Mutating a minibinder against an IS200/IS605 family transposase

The target is an IS200/IS605 family transposase from Bacteroidota: MANTYSQAYFHLVFSPKNRDALIGKTWAAGLEKYITGIIQNNNHKLLAIGSMPDHIHIFIGYHLNQLIPDLVENIKTSSNAWIKQNNLSRSKFEWQKGYGAFTHSNSQIDTVVKYVLSQEKHHQKKSFREEYLEILHKNDIPYNDNYLFDFFDD

The starting minibinder, and first reference: QLESLAFVFGDEESYIDSILLLFWVFIRQGNDEALDFAIRNIEKLGGEARKVVESVYEEIENNPEFLKMKSARELLEYLREWREENQ

Predicted complex (target, then binder):
């Protein structure tokens, strides 16, 4: 596997900023492919990617040549530029400030891959808010208003 | 063994938690590359570097589960030396 010398696996989560400029279903797959290219160009291994209109999950085999904040900034900046250049969003598309980054052991890879790839099914009954708060709870992260997204569930 | 660490952070302060995660990756996996990378980037913390070092040191000392791990004991020794050299 490329980058197989890293045993760090990161699940990244972030969300669009503007309720009027979410990830469109007609271009979500293109966005996911574009972000995959960014991740591979930074020498990481994409393990899974899945998006909903109001958030995106990215799971990677992390290569120890780039700090996570720098990777996320690159993804956000480049994908935002790509969305603008291709006129994909009717309103100004931006990502919210902040992101979730969660590490996982090698034994958890298949479970996390399955979870990330099942976003549409997962959200038939559960909002992004409910999902994200569950992730924080499972990881023993206390709630902090500065580290929560603006959720679009009313 | 050890559960995954997780973190949510804004861009301005994300380097502290990113470097903390690398220390925890080293402890959990014994991954020398993670430790080396964290050390090489500790300067990105600026004046916060000592605070991060003290936080990691205290967390390991207060967790008997970590003290059973060779990687955690090695990290304590390194951080103690760092504190002496960076007074």
């Amino acid at each position: 596997m490329a980058n197989t010398y890293s045993q760090a696996y990161f699940h990244l989560v972030f969300s669009p900023k503007n309720r009027d400029a979410l990830i469109g279903k007609t271009w979500a797959a293109g966005l996911e492919k574009y972000i995959t290219g960014i991740i591979q160009n930074n020498n990481h291994k994409l393990l899974a990617i899945g998006s909903m209109p109001d958030h995106i999950h990215i799971f990677i085999g992390y290569h120890l040549n780039q700090l996570i904040p720098d990777l996320v900034e690159n993804i956000k900046t480049s994908s935002n530029a790509w969305i603008k250049q291709n006129n994909l969003s009717r309103s100004k598309f931006e990502w919210q400030k902040g992101y979730g980054a969660f590490t996982h052991s090698n034994s958890q890879i298949d479970t996390v891959v399955k979870y990330v790839l099942s976003q549409e099914k997962h959200h038939q009954k559960k909002s992004f808010r409910e999902e994200y708060l569950e992730i924080l709870h499972k990881n023993d992260i206390p709630y902090n208003d500065n580290y929560l997204f603006d959720f679009f569930d009313d | 063994q050890l559960e995954s660490l997780a973190f949510v952070f804004g861009d301005e302060e994300s380097y502290i938690d990113s470097i903390l995660l690398l220390f925890w990756v080293f402890i959990r996996q014994g991954n020398d590359e993670a430790l080396d990378f964290a050390i090489r980037n500790i300067e990105k913390l600026g004046g916060e570097a000592r605070k991060v070092v003290e936080s990691v040191y205290e967390e390991i000392e207060n967790n008997p589960e970590f003290l059973k791990m060779k990687s955690a004991r090695e990290l304590l020794e390194y951080l103690r030396e760092w504190r002496e050299e960076n007074q």

Nothing here is measured: the structures are predicted, and every statement about binding is inferred from them.

The first variant carries E3R and F37Y, and predicted affinity falls. In the reference, binder Phe37 lies on the second helix against the target loop from Leu64 to Leu67, while binder Glu3 has no lasting contact. The variant cannot be placed reliably. An added hydroxyl may suit that loop poorly, but the charge reversal could also matter.

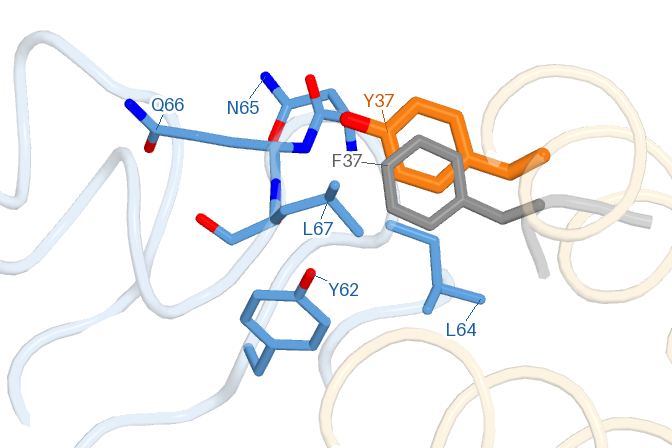
F37Y, with the old side chain gray and the new one orange, beside target Leu64 to Leu67 in blue. These views use one predicted model apiece and draw its polar contacts as dashes; the text follows the consensus of the predictions, so the two can differ.

With L5F and Y15F, predicted affinity again falls. Binder Leu5 pairs through its backbone with target Thr103. Binder Tyr15, on the first helix, rests on target Leu67, Pro69 and Asp70 and hydrogen-bonds to Asp70. Phenylalanine cannot make that bond, which may help explain why no dependable complex emerges.

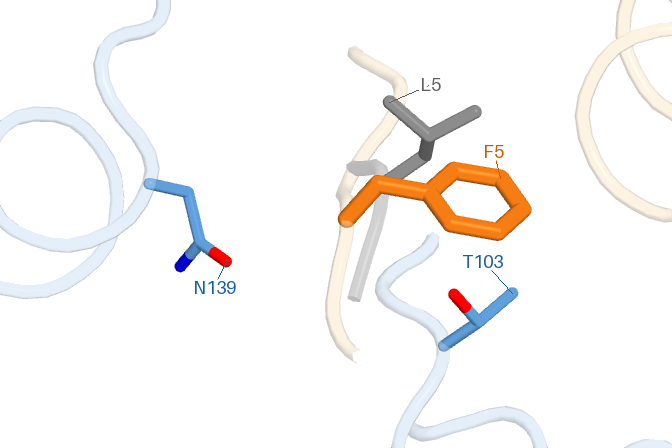
L5F near target Thr103 and Asn139.

Pairing E12S with L22Q lowers predicted affinity. The binding mode becomes uncertain, and the old contacts say little about why: binder Glu12 has no steady partner, and binder Leu22 only grazes target Leu64 and Leu67.

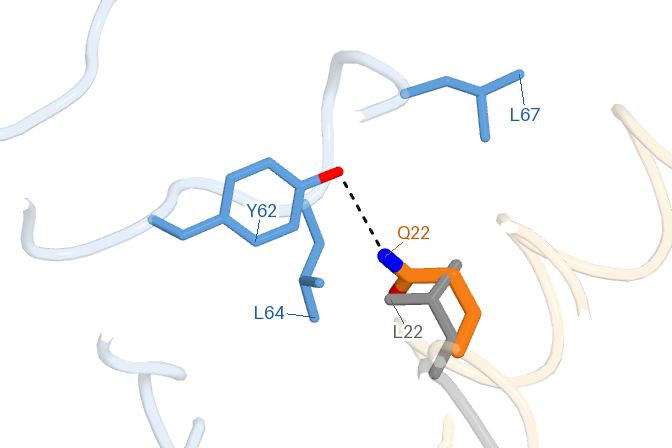
L22Q beside target Tyr62, Leu64 and Leu67.

L5I and Y15Q together bring a fall in predicted affinity. No clear pose remains. Isoleucine could in principle keep the backbone pairing with target Thr103, while glutamine can hydrogen-bond but offers no ring to cover target Pro69. Either mutation may be responsible.

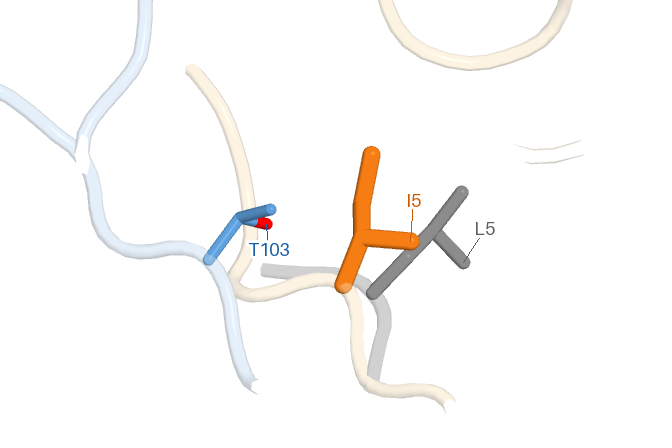
L5I next to target Thr103.

For E13Y with Y15K, predicted affinity falls. Binder Glu13 only brushes target Tyr147, so the likelier cause of the now unresolved pose is the missing Tyr15 ring. Lysine might pair with target Asp70, but there is no sign that it compensates.

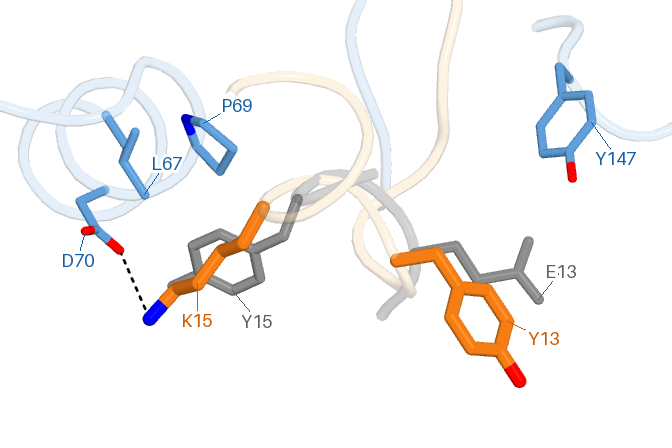
Y15K and E13Y with target Leu67, Pro69, Asp70 and Tyr147.

Y15K returns alongside S4Q, and predicted affinity drops. Binder Ser4 hydrogen-bonds to target Gln108 in the reference, a geometry that the longer glutamine may not match. The variant has no trustworthy placement, and losing Tyr15 could be enough to account for that.

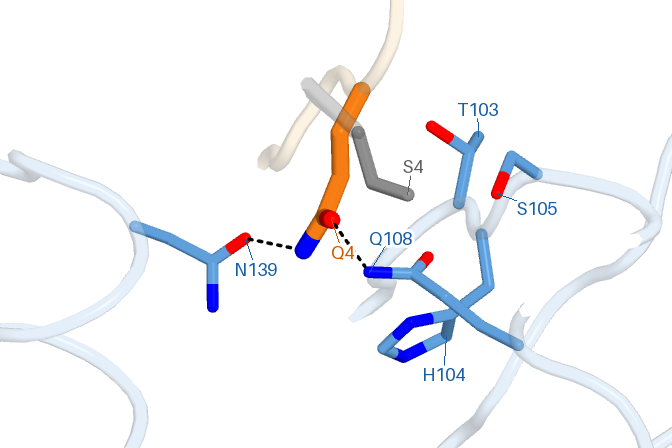
S4Q near target Thr103, His104, Ser105 and Gln108.

With S4P and L21M, predicted affinity rises. Binder Pro4 gives up the serine's bond to target Gln108 and sits against target Phe102 and His104. On the first helix, Met21 keeps the leucine's contacts with target Phe10 and Thr103 and also reaches Ala101.

The binder shifts too. Its Leu5 loses a hydrogen bond to target Thr103, its Ala6 leaves target Phe102 and Asn139 to pair with Thr103, and its Phe7 settles against target Phe102, Tyr132 and Leu136. Better burial of nonpolar surface plausibly explains the gain, though neither mutation can be credited alone. Both carry forward into the new reference.

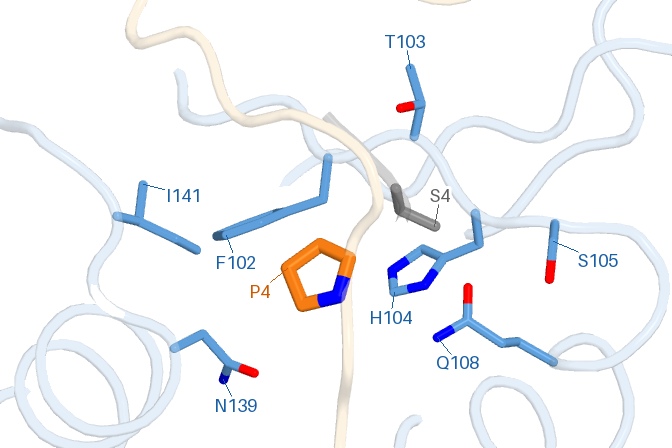
S4P among target Phe102, His104, Gln108 and Asn139.

Adding D17E and F37M makes predicted affinity fall. Binder position 17 has no steady contact in either form. Met37 keeps target Asn65 to Leu67 but loses Leu64, and the pose moves, taking binder Phe7 away from target Phe102, Tyr132 and Leu136. A flexible chain may brace the loop less well than a flat ring.

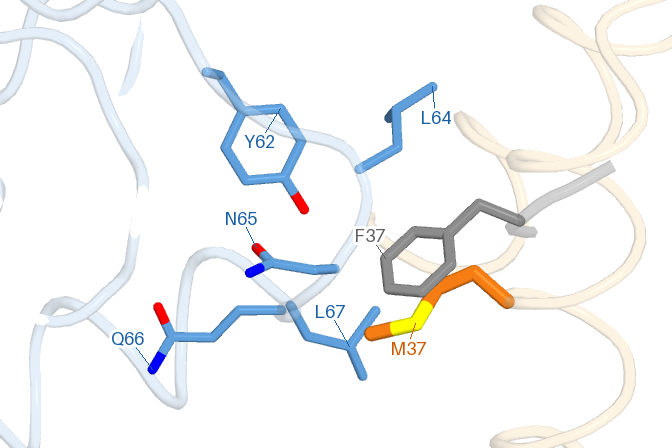
F37M beside target Tyr62 and Leu64 to Leu67.

E3A with Y15K sends predicted affinity down sharply. The reference's Glu3 bonds to target Gln108 through its backbone, which alanine could also do. The loss of a reliable pose therefore points more toward Tyr15, with its ring packing and its bond to target Asp70.

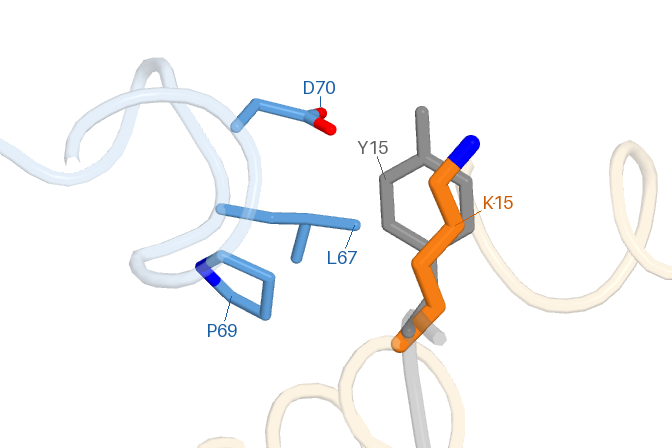
Y15K facing target Leu67, Pro69 and Asp70.

Under L5I and E13I, predicted affinity falls steeply. In this reference, binder Leu5 leans on target His104 and Ser105, and binder Glu13 forms a salt bridge with target Lys97. The variant's placement is unresolved. Isoleucine removes the charge at 13, and its branching near the backbone may fit poorly at 5.

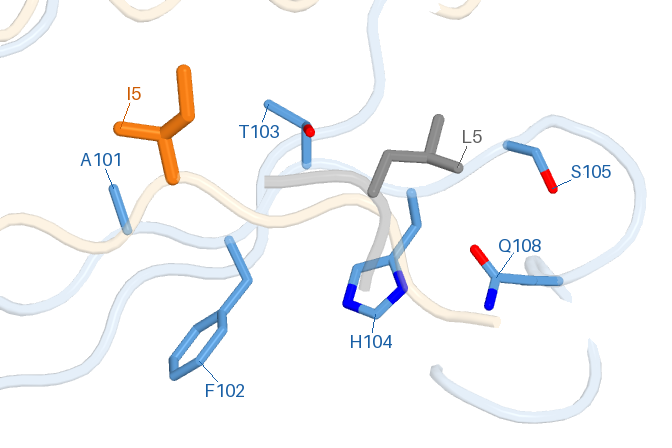
L5I, with the variant overlaid on the earlier pose, near target Thr103, His104 and Ser105.

The combination of E12R and I19K gives a large fall in predicted affinity. Binder Glu12 now lies against target Val72, Glu73 and Lys76, forming a salt bridge with Lys76 and a hydrogen bond to the Gly98 backbone. Arginine could repel that lysine, while Lys19 puts a charge where isoleucine lightly met target Leu67. Either might explain the absence of a credible pose.

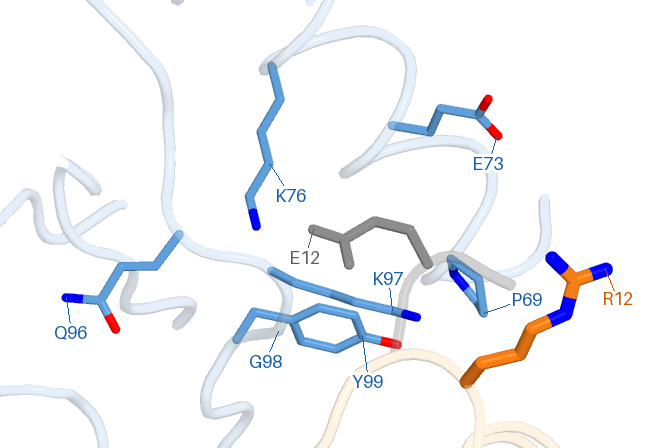
E12R, with the variant overlaid on the earlier pose, near target Glu73, Lys76, Lys97 and Gly98.

L2V and E12Q lower predicted affinity. Binder Leu2 had rested on target Val112 and Tyr115, with a backbone bond to Asn139. Neither Val2 nor Gln12 holds a steady contact, and in the shifted pose binder Phe7 loses its hydrophobic partners. Valine may be too short, and neutral glutamine cannot keep the salt bridge.

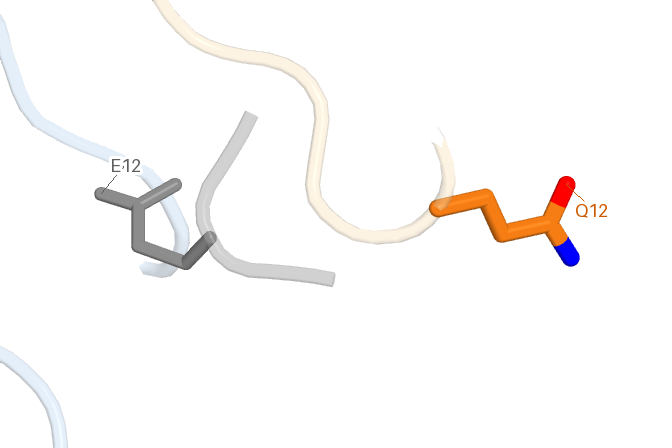
E12Q, with the old binder overlaid on the new pose and no target residue close enough to draw.

When E33A joins F37V, predicted affinity falls. Both original side chains touch target Leu64 from the second helix, and the variant has no well-defined pose. Shrinking them probably leaves that target loop poorly covered.

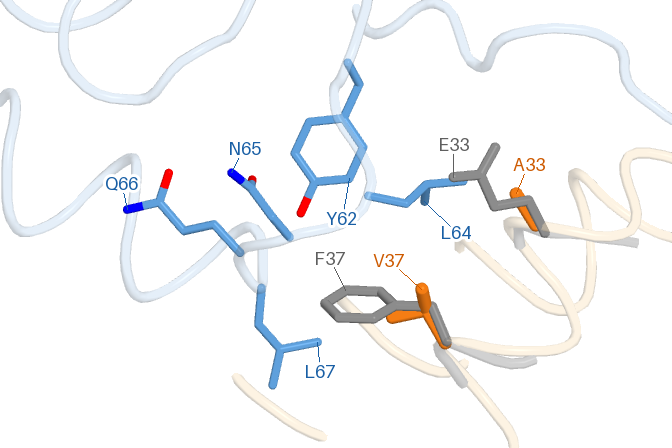
F37V and E33A, with the variant overlaid on the earlier pose, beside target Leu64 to Leu67.

A6R plus E12L also reduces predicted affinity. The binder strand slips: Arg6 pairs with target Ala101 instead of Thr103, and binder Val8 moves to target Tyr99. Leu12 finds no lasting partner, and binder Phe7 leaves target Phe102 and Tyr132. Bulk at 6 or the missing acid at 12 could drive the slip.

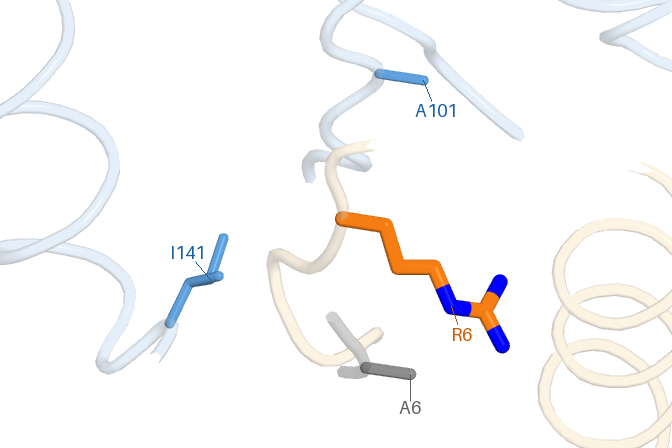
A6R, with the old binder overlaid on the new pose, near target Ala101 and Ile141.

With V8I and A34I, predicted affinity rises sharply. Binder Ile8 keeps the backbone pairing with target Ala101 and now packs against it as well. Ile34, on the second helix, touches target Leu64 as alanine did. The contacts change little for so large a gain, though the bigger side chains may fill space more snugly. This variant becomes the reference.

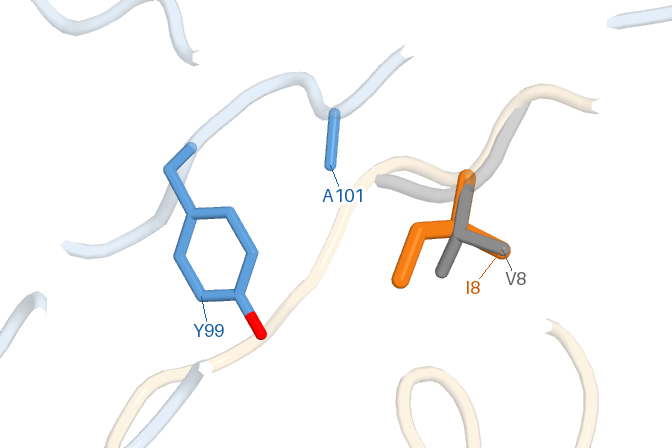
V8I beside target Tyr99 and Ala101.

E3P and P4V produce a fall in predicted affinity. Binder Pro3, lacking an amide hydrogen, loses the backbone bond to target Gln108. Val4 only skims the target, where proline sat against Phe102, His104 and Asn139. Binder Leu2 also leaves target Val112, Tyr115 and Ile135, suggesting that the proline's position helps steer the whole N-terminal segment.

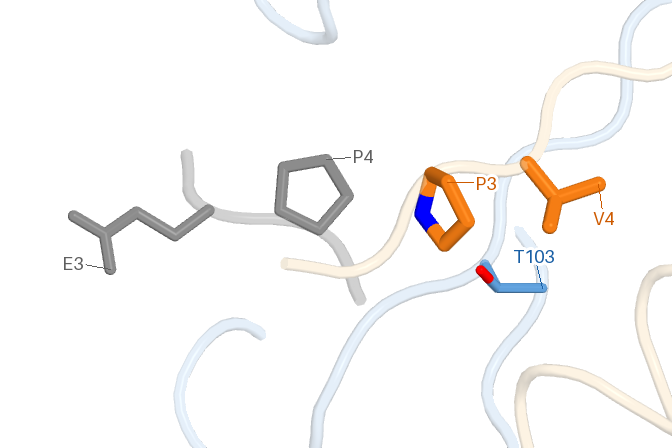
P4V and E3P, with the old binder overlaid on the new pose, near target Thr103.

For G10S with D11E, predicted affinity falls. Binder Ser10 keeps its backbone pairing with target Tyr99 and adds packing there, but Glu11 loses the aspartate's salt bridge to target Lys97. Binder Ile8 stops packing against target Ala101, and binder Glu12 loses target Glu73 and its bond to Gly98. This stretch appears sensitive to even small increases in size.

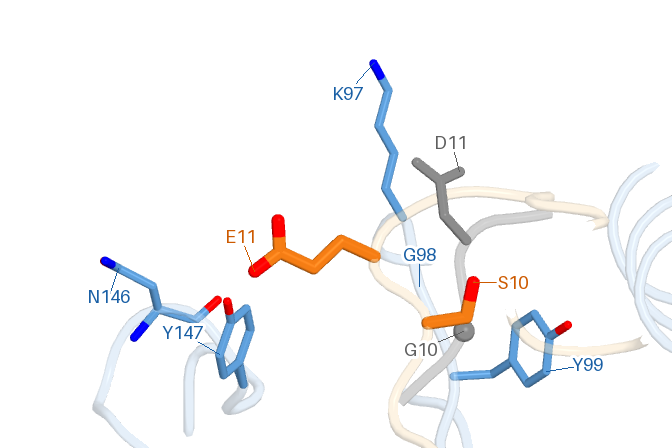
D11E and G10S near target Lys97, Gly98, Tyr99 and Tyr147.

The best design carries S4P, V8I, L21M and A34I, with a confidently modelled interface and predicted affinity far above the start: QLEPLAFIFGDEESYIDSILMLFWVFIRQGNDEILDFAIRNIEKLGGEARKVVESVYEEIENNPEFLKMKSARELLEYLREWREENQ

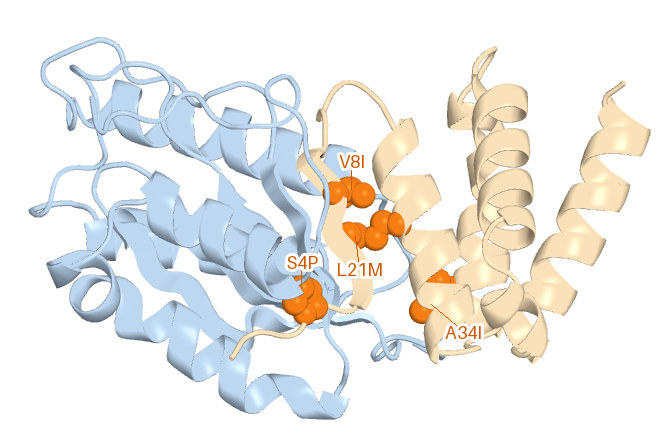
The final complex, with the target pale blue, the binder pale orange and the side chains that differ from the start as orange spheres.

The predictions favor a binder strand that pairs with target Tyr99, Ala101 and Thr103, in a register that sets binder Phe7 against target Phe102, Tyr132 and Leu136, and binder Phe9 against target Tyr147 to Phe149. Along that segment they favor leucine at 2 and 5, proline at 4, isoleucine at 8, and very small residues at 6 and 10. The following binder loop does best acidic, with Asp11 and Glu13 meeting target Lys97 and Glu12 meeting target Lys76.

On the binder helices, the preferred side chains are tyrosine at 15 for target Pro69 and Asp70, methionine at 21 for target Phe10 and Ala101, and isoleucine at 34 with phenylalanine at 37 for the target's Leu64 loop. Because the mutations come in pairs, these individual preferences remain inferences. The predictions argue against replacing binder Tyr15 or Phe37, removing the loop's negative charges, or making changes that pull Phe7 off its hydrophobic patch.